The target was a Rap1a immunity protein domain-containing protein from an unclassified Synechococcus.

Target sequence: MKNQSIKTLALLGGLLLTTAPAKADQGQFWFAYNVGEGTSLCMATEAGMLPKGYAAEYMQASYVEAEADPDLIPFKQSFFKASQELKKIWPDCYE

Starting nanobody, numbered sequentially along the chain: QVQLQESGGGLVQPGGSLRLSCAASGTDYPLLRMGWYRQAPGKERELVASIHGFDLTLYAESVEGRFTISRDNVKNTLYLQMNSLKPEDTAMYYCRDMVSGSWGQGTQVTVSS

Co-folded model of the target and the binder:
Amino acid sequence: MKNQSIKTLALLGGLLLTTAPAKADQGQFWFAYNVGEGTSLCMATEAGMLPKGYAAEYMQASYVEAEADPDLIPFKQSFFKASQELKKIWPDCYE
Amino acid sequence: QVQLQESGGGLVQPGGSLRLSCAASGTDYPLLRMGWYRQAPGKERELVASIHGFDLTLYAESVEGRFTISRDNVKNTLYLQMNSLKPEDTAMYYCRDMVSGSWGQGTQVTVSS
Repeated sequence: MKNQSIKTLALLGGLLLTTAPAKADQGQFWFAYNVGEGTSLCMATEAGMLPKGYAAEYMQASYVEAEADPDLIPFKQSFFKASQELKKIWPDCYE
Repeated sequence: QVQLQESGGGLVQPGGSLRLSCAASGTDYPLLRMGWYRQAPGKERELVASIHGFDLTLYAESVEGRFTISRDNVKNTLYLQMNSLKPEDTAMYYCRDMVSGSWGQGTQVTVSS
């Protein structure tokens, strides 16, 4: 099992990252993390900090990794739901 | 094309330390998802540590507390600080850009008395 050590309370921009929950609750963590990450990448792309298309490539690589990693496989539905949510929120970045 | 070059491997005694480096070139933006992998003889290549957006770091259970992944975005360089090394850490270590899938050539770490 991969250990995840995150100790962050982020007050900037309304993004909140917390200590990873117990394994049974990690699905909500992965959903929120992926939506936050995908949102930040799209905003960085609109600001000219990332090339067009990179955000989508980045997030696709994350989904592929989650399907191949035994520690992430139990949360694959959370990754899938995050991908659907990002397409709704940010259609210009995620198709 | 992203090019990755590892360095810092070598022979070290049990309990010792090494710091691996991975210099990235061929890109004009920071690499935001990077990982260190290792492959010991007769074993499958395994993810050892990764660094992601918001500086999320993930570690294999066998190395947590002993290894630290980090990066320097100015130098476009990924690091692996390896402390309290054990003979079972002996492997070829690879840097990977986890977005493009590009690999470095590898650097050998050998832990032996």

All structures and effects on binding described here were computed, not measured.

## Variant 1: H52W

The binder's His52, in CDR2, only grazed the target's Tyr33, Glu37, Tyr58 and Glu65. With H52W, the nanobody was predicted to bind more tightly than the starting sequence, and it became the working design. Trp52 lay against the target's Trp30, Tyr33, Leu72 and Phe79. The large indole ring probably filled a hydrophobic patch that histidine was too small and polar to use.

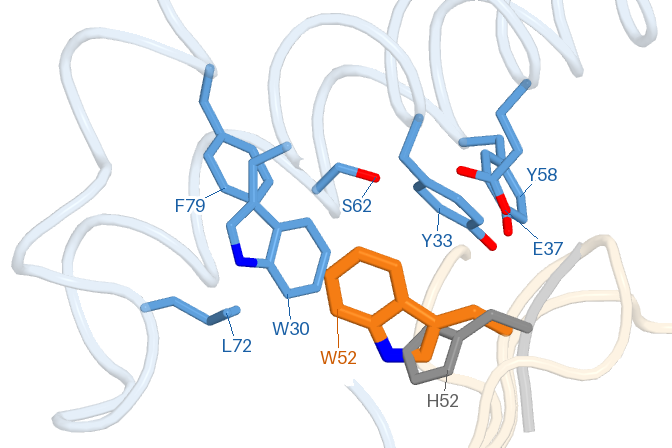
H52W near target Trp30, Tyr33, Leu72 and Phe79, with the old side chain gray, the new one orange and target residues blue. Only one of the repeated predictions is pictured each time, with dashes for its possible hydrogen bonds; some don't hold up in repeat predictions, and the text doesn't count them.

## Variant 2: R33L

In CDR1, the binder's Arg33 rested against target Tyr58 and Ser62 and hydrogen-bonded to the serine. The binder bearing R33L performed like the working design in the prediction, and the mutation was set aside. Leu33 contacted target Tyr58, Ala61 and Ser62, and the binder's Trp52 also reached that serine. Extra packing may have offset the lost hydrogen bond.

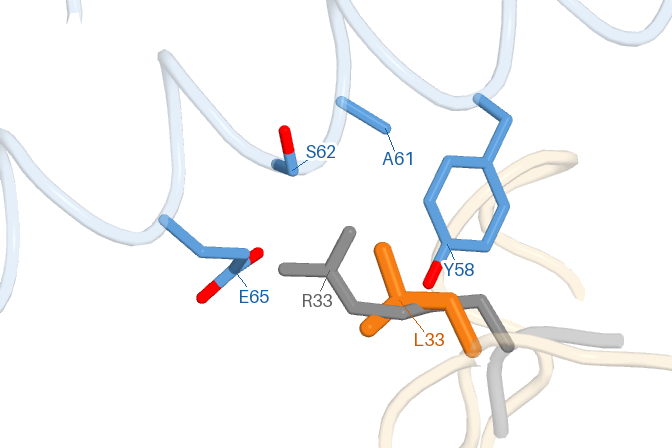
R33L with target Tyr58, Ala61, Ser62 and Glu65.

## Variant 3: M98I

The binder's Met98, in CDR3, made slight contact with target Ala61 and Glu65. After M98I, the complex was expected to form less readily, so methionine stayed. Ile98 sat more firmly against both residues, while the binder's Arg96 gained a salt bridge to target Glu65. These added contacts did not explain the decline.

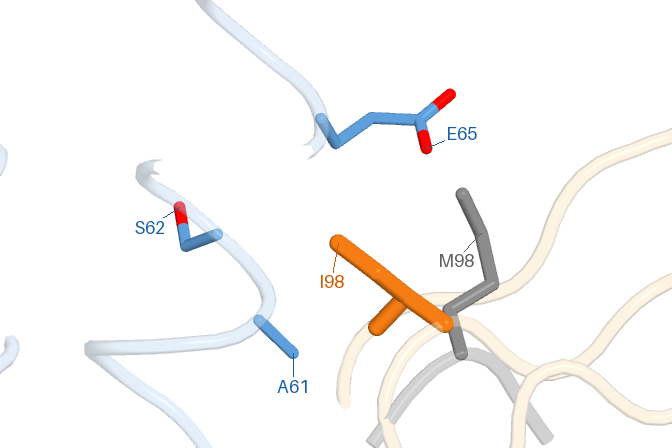
M98I with target Ala61, Ser62 and Glu65.

## Variant 4: G53A

The backbone of the binder's Gly53, in CDR2, hydrogen-bonded to target Glu37 and Tyr58. G53A reinforced the modelled interaction and joined H52W in the working design.

Ala53 kept only the bond to target Tyr58, but now also nestled against that residue. The binder's Leu32 gained contact with target Leu50 and Tyr54, and its Arg33 formed a salt bridge to Glu37, although its Phe54 left target Tyr33 and Gly36. The methyl group may have filled a small gap and steadied the loop.

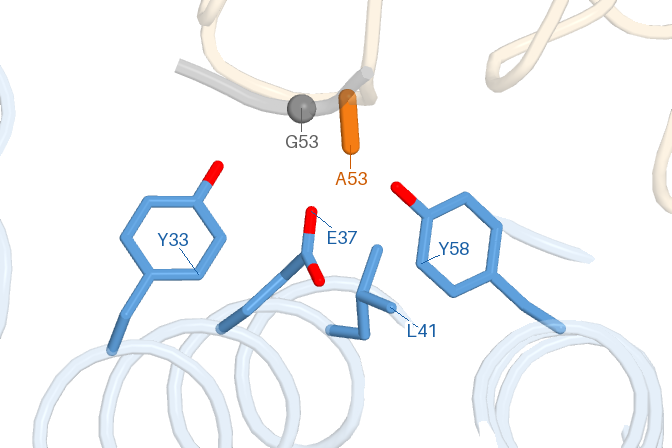
G53A with target Tyr33, Glu37, Leu41 and Tyr58.

## Variant 5: L58K

The binder's Leu58, in CDR2, brushed target Lys2 and Trp30. L58K gave a binder predicted to be about as tight as the working design, and it was not kept. Lys58 formed salt bridges with Asp69 and Asp71 in a target loop, while the binder's Trp52 lost target Phe79. Exposed charge pairs compete with water, so their small benefit may have been cancelled by the lost packing.

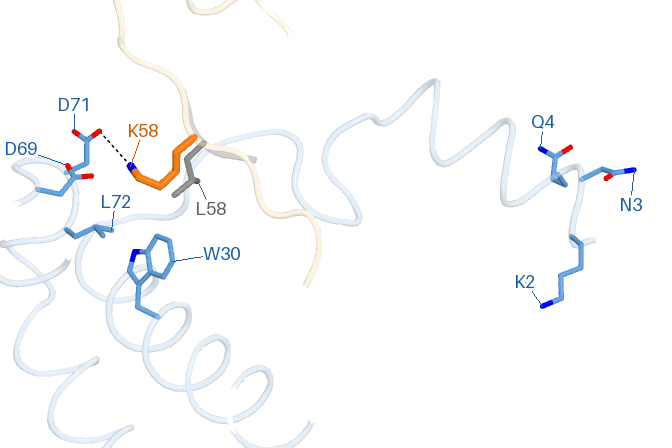
L58K with target Lys2, Trp30, Asp69 and Asp71.

## Variant 6: W52R

The binder's Trp52 occupied the patch formed by target Trp30, Tyr33, Leu72 and Phe79. The binder bearing W52R fell far short of the working design in predicted binding, so tryptophan remained. Arg52 gave up that packing for a salt bridge to target Glu65, and the binder's Arg33 lost its bridge to Glu37. A charge pair seemed a poor substitute for buried aromatic surface, and the nearby arginines may also have repelled each other.

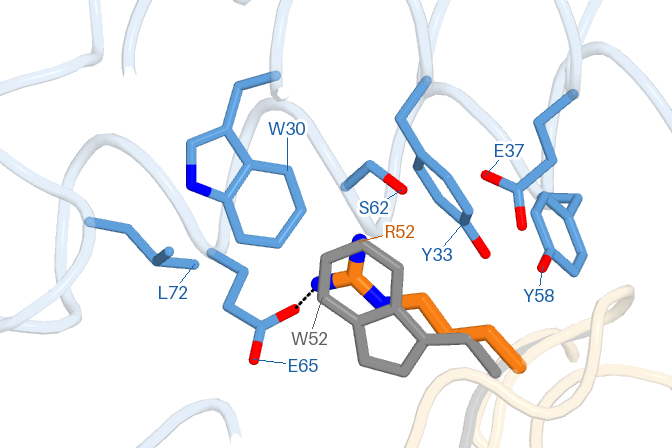
W52R with target Trp30, Tyr33, Glu37, Glu65 and Leu72.

## Variant 7: L32I

In CDR1, the binder's Leu32 lay against target Leu50, Tyr54 and Tyr58, with a backbone hydrogen bond to Tyr54. With L32I, the complex was predicted to form less readily, and the mutation was dropped. Ile32 retained target Leu50 and Tyr58 but lost both the packing and the bond with Tyr54. The binder's Ala53 also stopped resting against target Tyr58. Branching next to the backbone probably fitted this site less well.

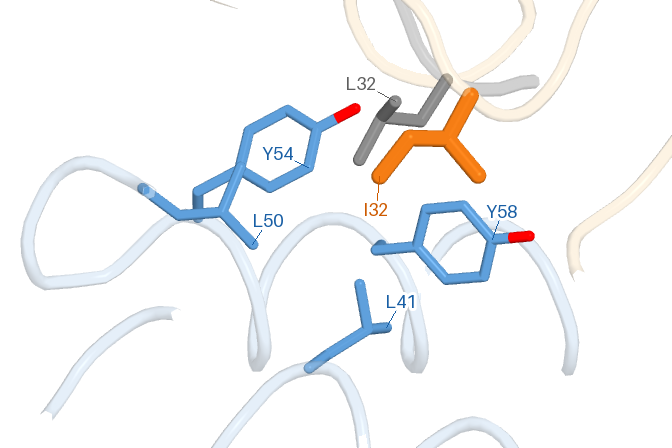
L32I with target Leu41, Leu50, Tyr54 and Tyr58.

## Variant 8: Y59Q

The binder's Tyr59, in CDR2, had only a glancing contact with target Lys2. Y59Q left the computed interaction essentially undisturbed and was not adopted. Gln59 made no lasting contact, and the binder's Glu64 also let go of target Lys2, suggesting that this end of the target contributed little.

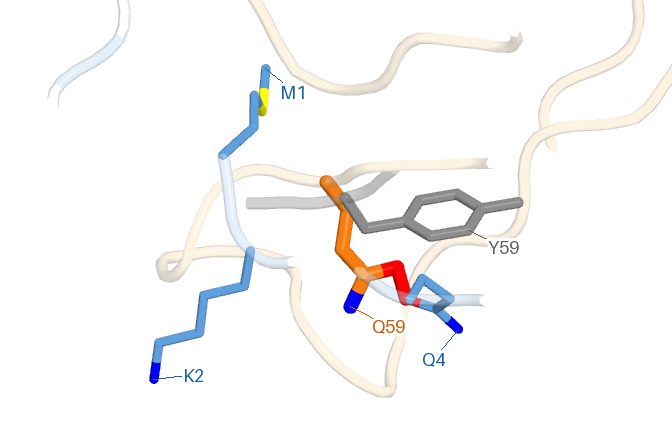
Y59Q with target Met1, Lys2 and Gln4.

## Variant 9: W52G

W52G removed the binder side chain that contacted target Trp30, Tyr33, Leu72 and Phe79. The result was predicted to be a looser binder than the working design, which kept Trp52. Gly52 only skimmed target Glu37 and Tyr58, though the binder's Phe54 regained target Tyr33 and Gly36. Vacating the hydrophobic patch was the likely cost. The drop was smaller than with arginine, perhaps because glycine introduced no charge.

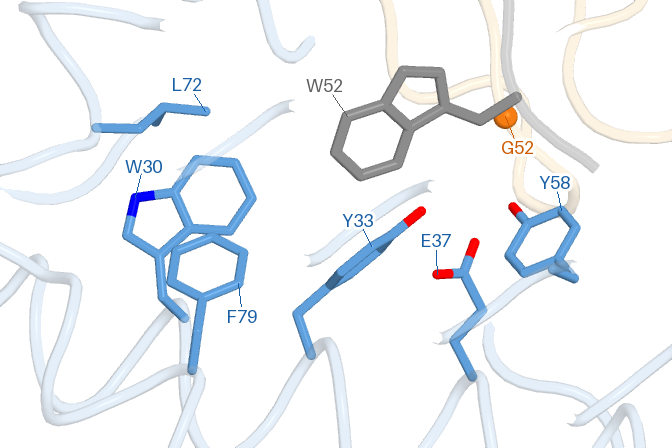
W52G with target Trp30, Tyr33, Leu72 and Phe79.

## Variant 10: P30F

The binder's Pro30, in CDR1, lightly touched target Tyr54. The binder bearing P30F matched the working design in predicted binding, and proline was retained. Phe30 found no steady partner on the target, so its added hydrophobic surface apparently went unused.

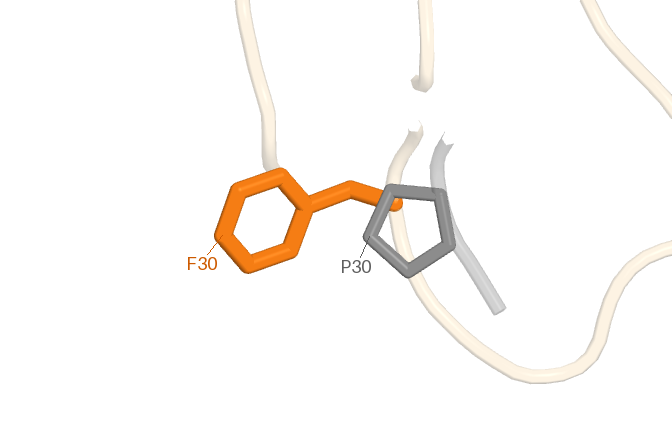
P30F, with no target residue close enough to be drawn.

## Variant 11: F54N

In CDR2, the binder's Phe54 leaned on target Glu37 and Ser40. After F54N, the complex was expected to form about as readily, and the working design stayed the same. Asn54 contacted target Tyr33 and Glu37, and the backbone of the binder's Ala53 regained its hydrogen bond to Glu37. This partly polar surface seemed to suit a small amide as well as an aromatic ring.

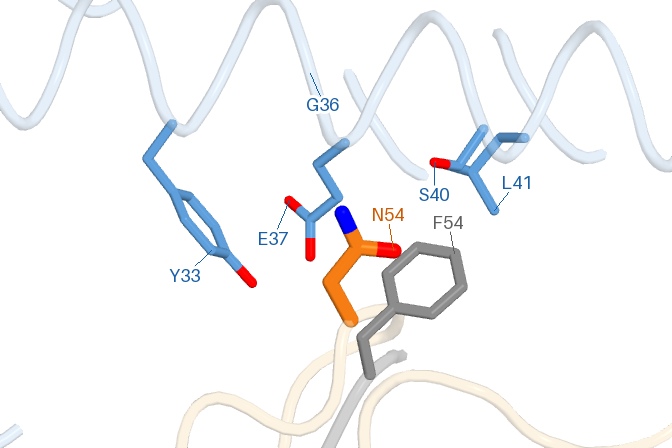
F54N with target Tyr33, Gly36, Glu37 and Ser40.

## Variant 12: P30T

P30T put a small polar residue in place of the binder's Pro30, which just reached target Tyr54. The predicted interaction was largely unaffected, and the mutation was not carried forward. Thr30 touched the same tyrosine just as lightly. As with phenylalanine, the side chain seemed to matter little in this pose.

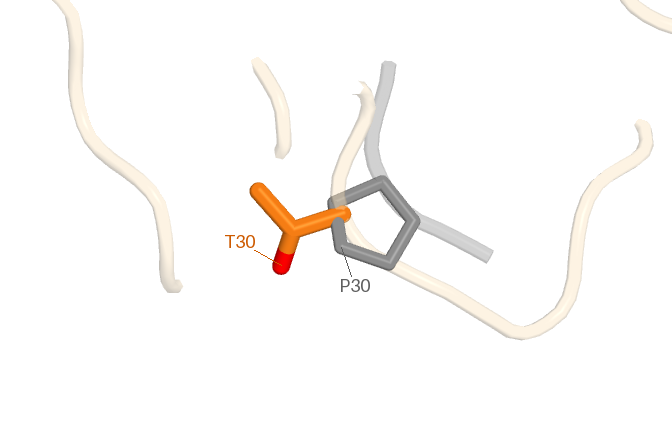
P30T, with no target residue near enough to be shown.

## Variant 13: L32V

L32V shortened the binder's Leu32, which spanned target Leu50, Tyr54 and Tyr58. This variant was predicted to bind far more loosely than the working design and was discarded. Val32 still met both target tyrosines but lost Leu50 and the backbone hydrogen bond to Tyr54. Valine and isoleucine both branch at the beta carbon and both lost that bond, and valine's shorter reach may explain its larger penalty.

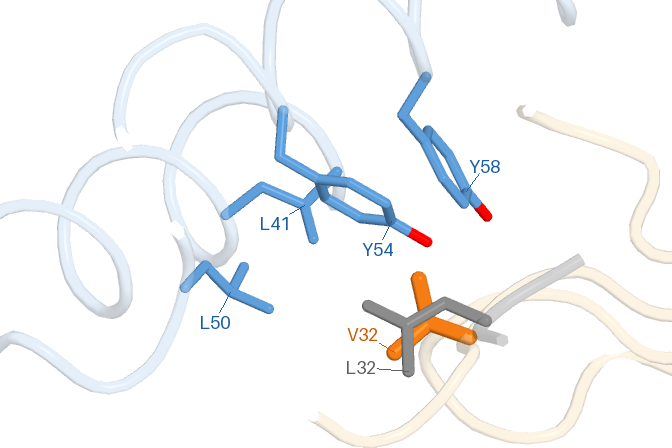
L32V with target Leu41, Leu50, Tyr54 and Tyr58.

## Variant 14: R33D

By this stage, the binder's Arg33 formed salt bridges with target Glu37 and Glu65, lay against Tyr58 and Ser62, and hydrogen-bonded to the serine. The binder bearing R33D greatly underperformed the working design in the prediction, so arginine stayed. The variant could not be placed reliably on the target, leaving its contacts unknown. Since neutral leucine had been tolerated in an earlier design, the likely problem was a negative charge facing the target's glutamates.

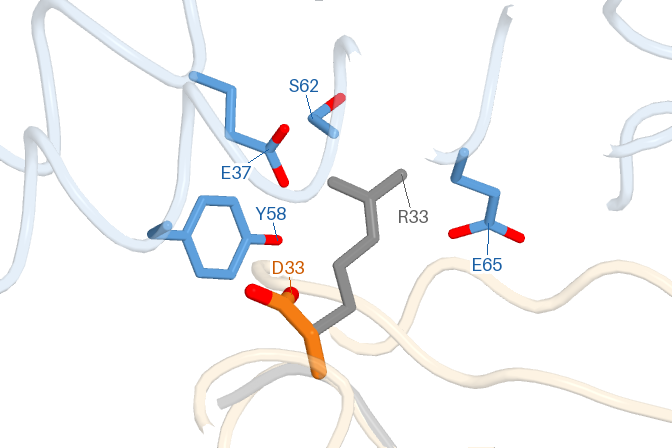
R33D laid onto the earlier design's pose, with target Glu37, Tyr58, Ser62 and Glu65.

## Variant 15: L56Y

The binder's Leu56, in CDR2, sat against target Trp30 and Tyr33. With L56Y, the modelled complex formed less readily, and leucine was kept. Tyr56 held both contacts and added target Phe29, but the binder's Trp52 lost target Phe79 and its Arg33 lost the hydrogen bond to Ser62. The bulkier ring may have nudged these neighbors out of position.

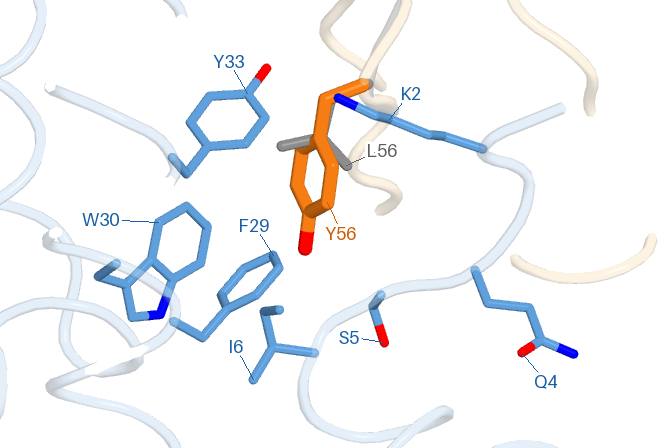
L56Y with target Phe29, Trp30 and Tyr33.

## Variant 16: L31T

The binder's Leu31, in CDR1, made only marginal contact with target Tyr54. L31T strengthened the predicted interaction and entered the working design alongside H52W and G53A.

Thr31 itself was still only in light contact with that tyrosine. However, the binder shifted on the target, and its Pro30 settled against target Leu50, Pro51 and Tyr54. The benefit was probably indirect, with the smaller, polar residue letting CDR1 sit closer.

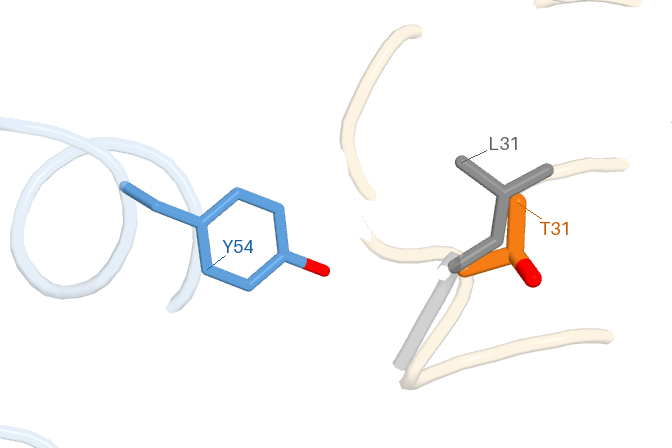
L31T with target Tyr54.

## Variant 17: T57D

The binder's Thr57, in CDR2, had no consistent contact with the target. The T57D variant was predicted to bind about as tightly as the working design and was not taken up. The pose moved, and Asp57 grazed target Ser5 and Ile6 without forming a salt bridge. The position seemed too peripheral for the charge to matter.

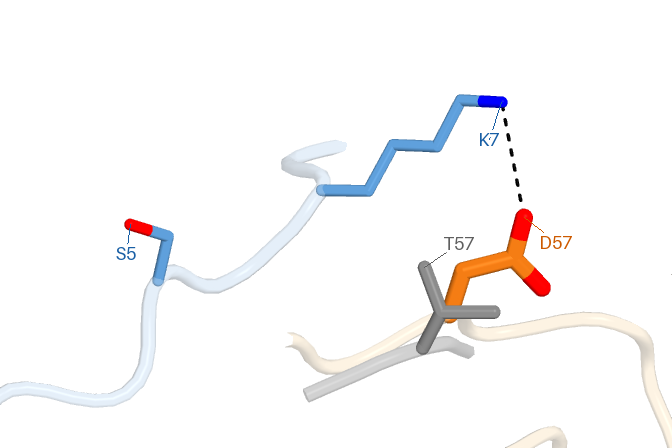
T57D with target Ser5 and Lys7.

## Variant 18: V99L

In CDR3, the binder's Val99 fitted against target Tyr54, Glu57 and Tyr58. The binder bearing V99L was predicted to perform far worse than the working design, so valine remained. The pose shifted and Leu99 lost target Tyr58. The binder's Pro30 no longer rested on target Pro51 and Tyr54, and its Leu32 lost the backbone hydrogen bond to Tyr54. The longer side chain probably did not fit and pried CDR1 away.

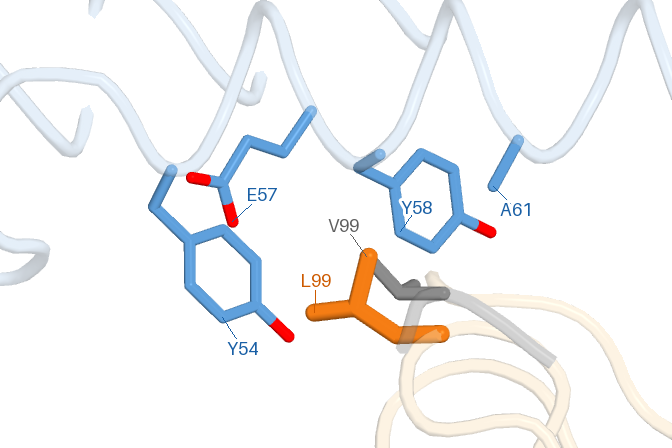
V99L with target Tyr54, Glu57, Tyr58 and Ala61.

## Final design

The best design carried L31T/H52W/G53A. It was predicted to bind far better than the starting nanobody, and its interface was modelled with confidence.

Final sequence: QVQLQESGGGLVQPGGSLRLSCAASGTDYPTLRMGWYRQAPGKERELVASIWAFDLTLYAESVEGRFTISRDNVKNTLYLQMNSLKPEDTAMYYCRDMVSGSWGQGTQVTVSS

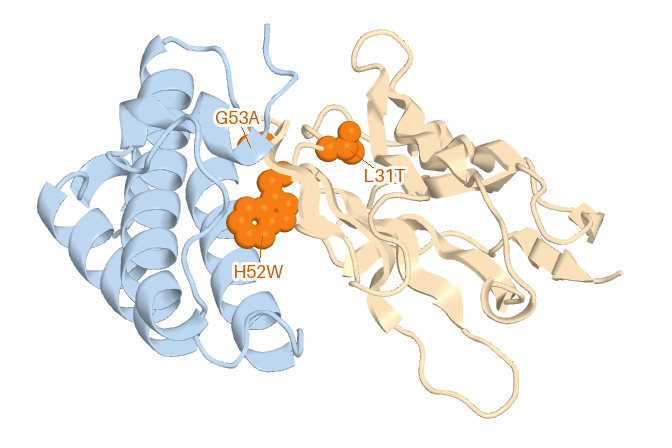
The final complex, with the target pale blue, the binder pale orange and the side chains that differ from the start as orange spheres.

## What the target wants from a binder

The predictions favored filling two largely hydrophobic areas. The first, formed by target Trp30, Tyr33, Leu72 and Phe79, suited a large aromatic at binder position 52, where tryptophan beat histidine, glycine and especially arginine. Beside it, binder position 56 preferred leucine to tyrosine.

The second, around target Leu50, Tyr54 and Tyr58, was sensitive to shape. It favored the binder's Leu32 over beta-branched residues, compact Val99 over leucine, and Ala53 over glycine. The binder's Thr31 appeared to help by bringing Pro30 into contact, and Met98 was preferred to isoleucine for reasons that remained unclear.

Near target Glu37 and Glu65, binder position 33 accepted arginine or, in an earlier design, leucine, but the predictions argued strongly against aspartate. Binder positions 54, 57, 58 and 59 tolerated the substitutions tried, as did position 30 before the pose shifted. New salt bridges or extra contacts brought no predicted gain when the existing hydrophobic packing was disturbed.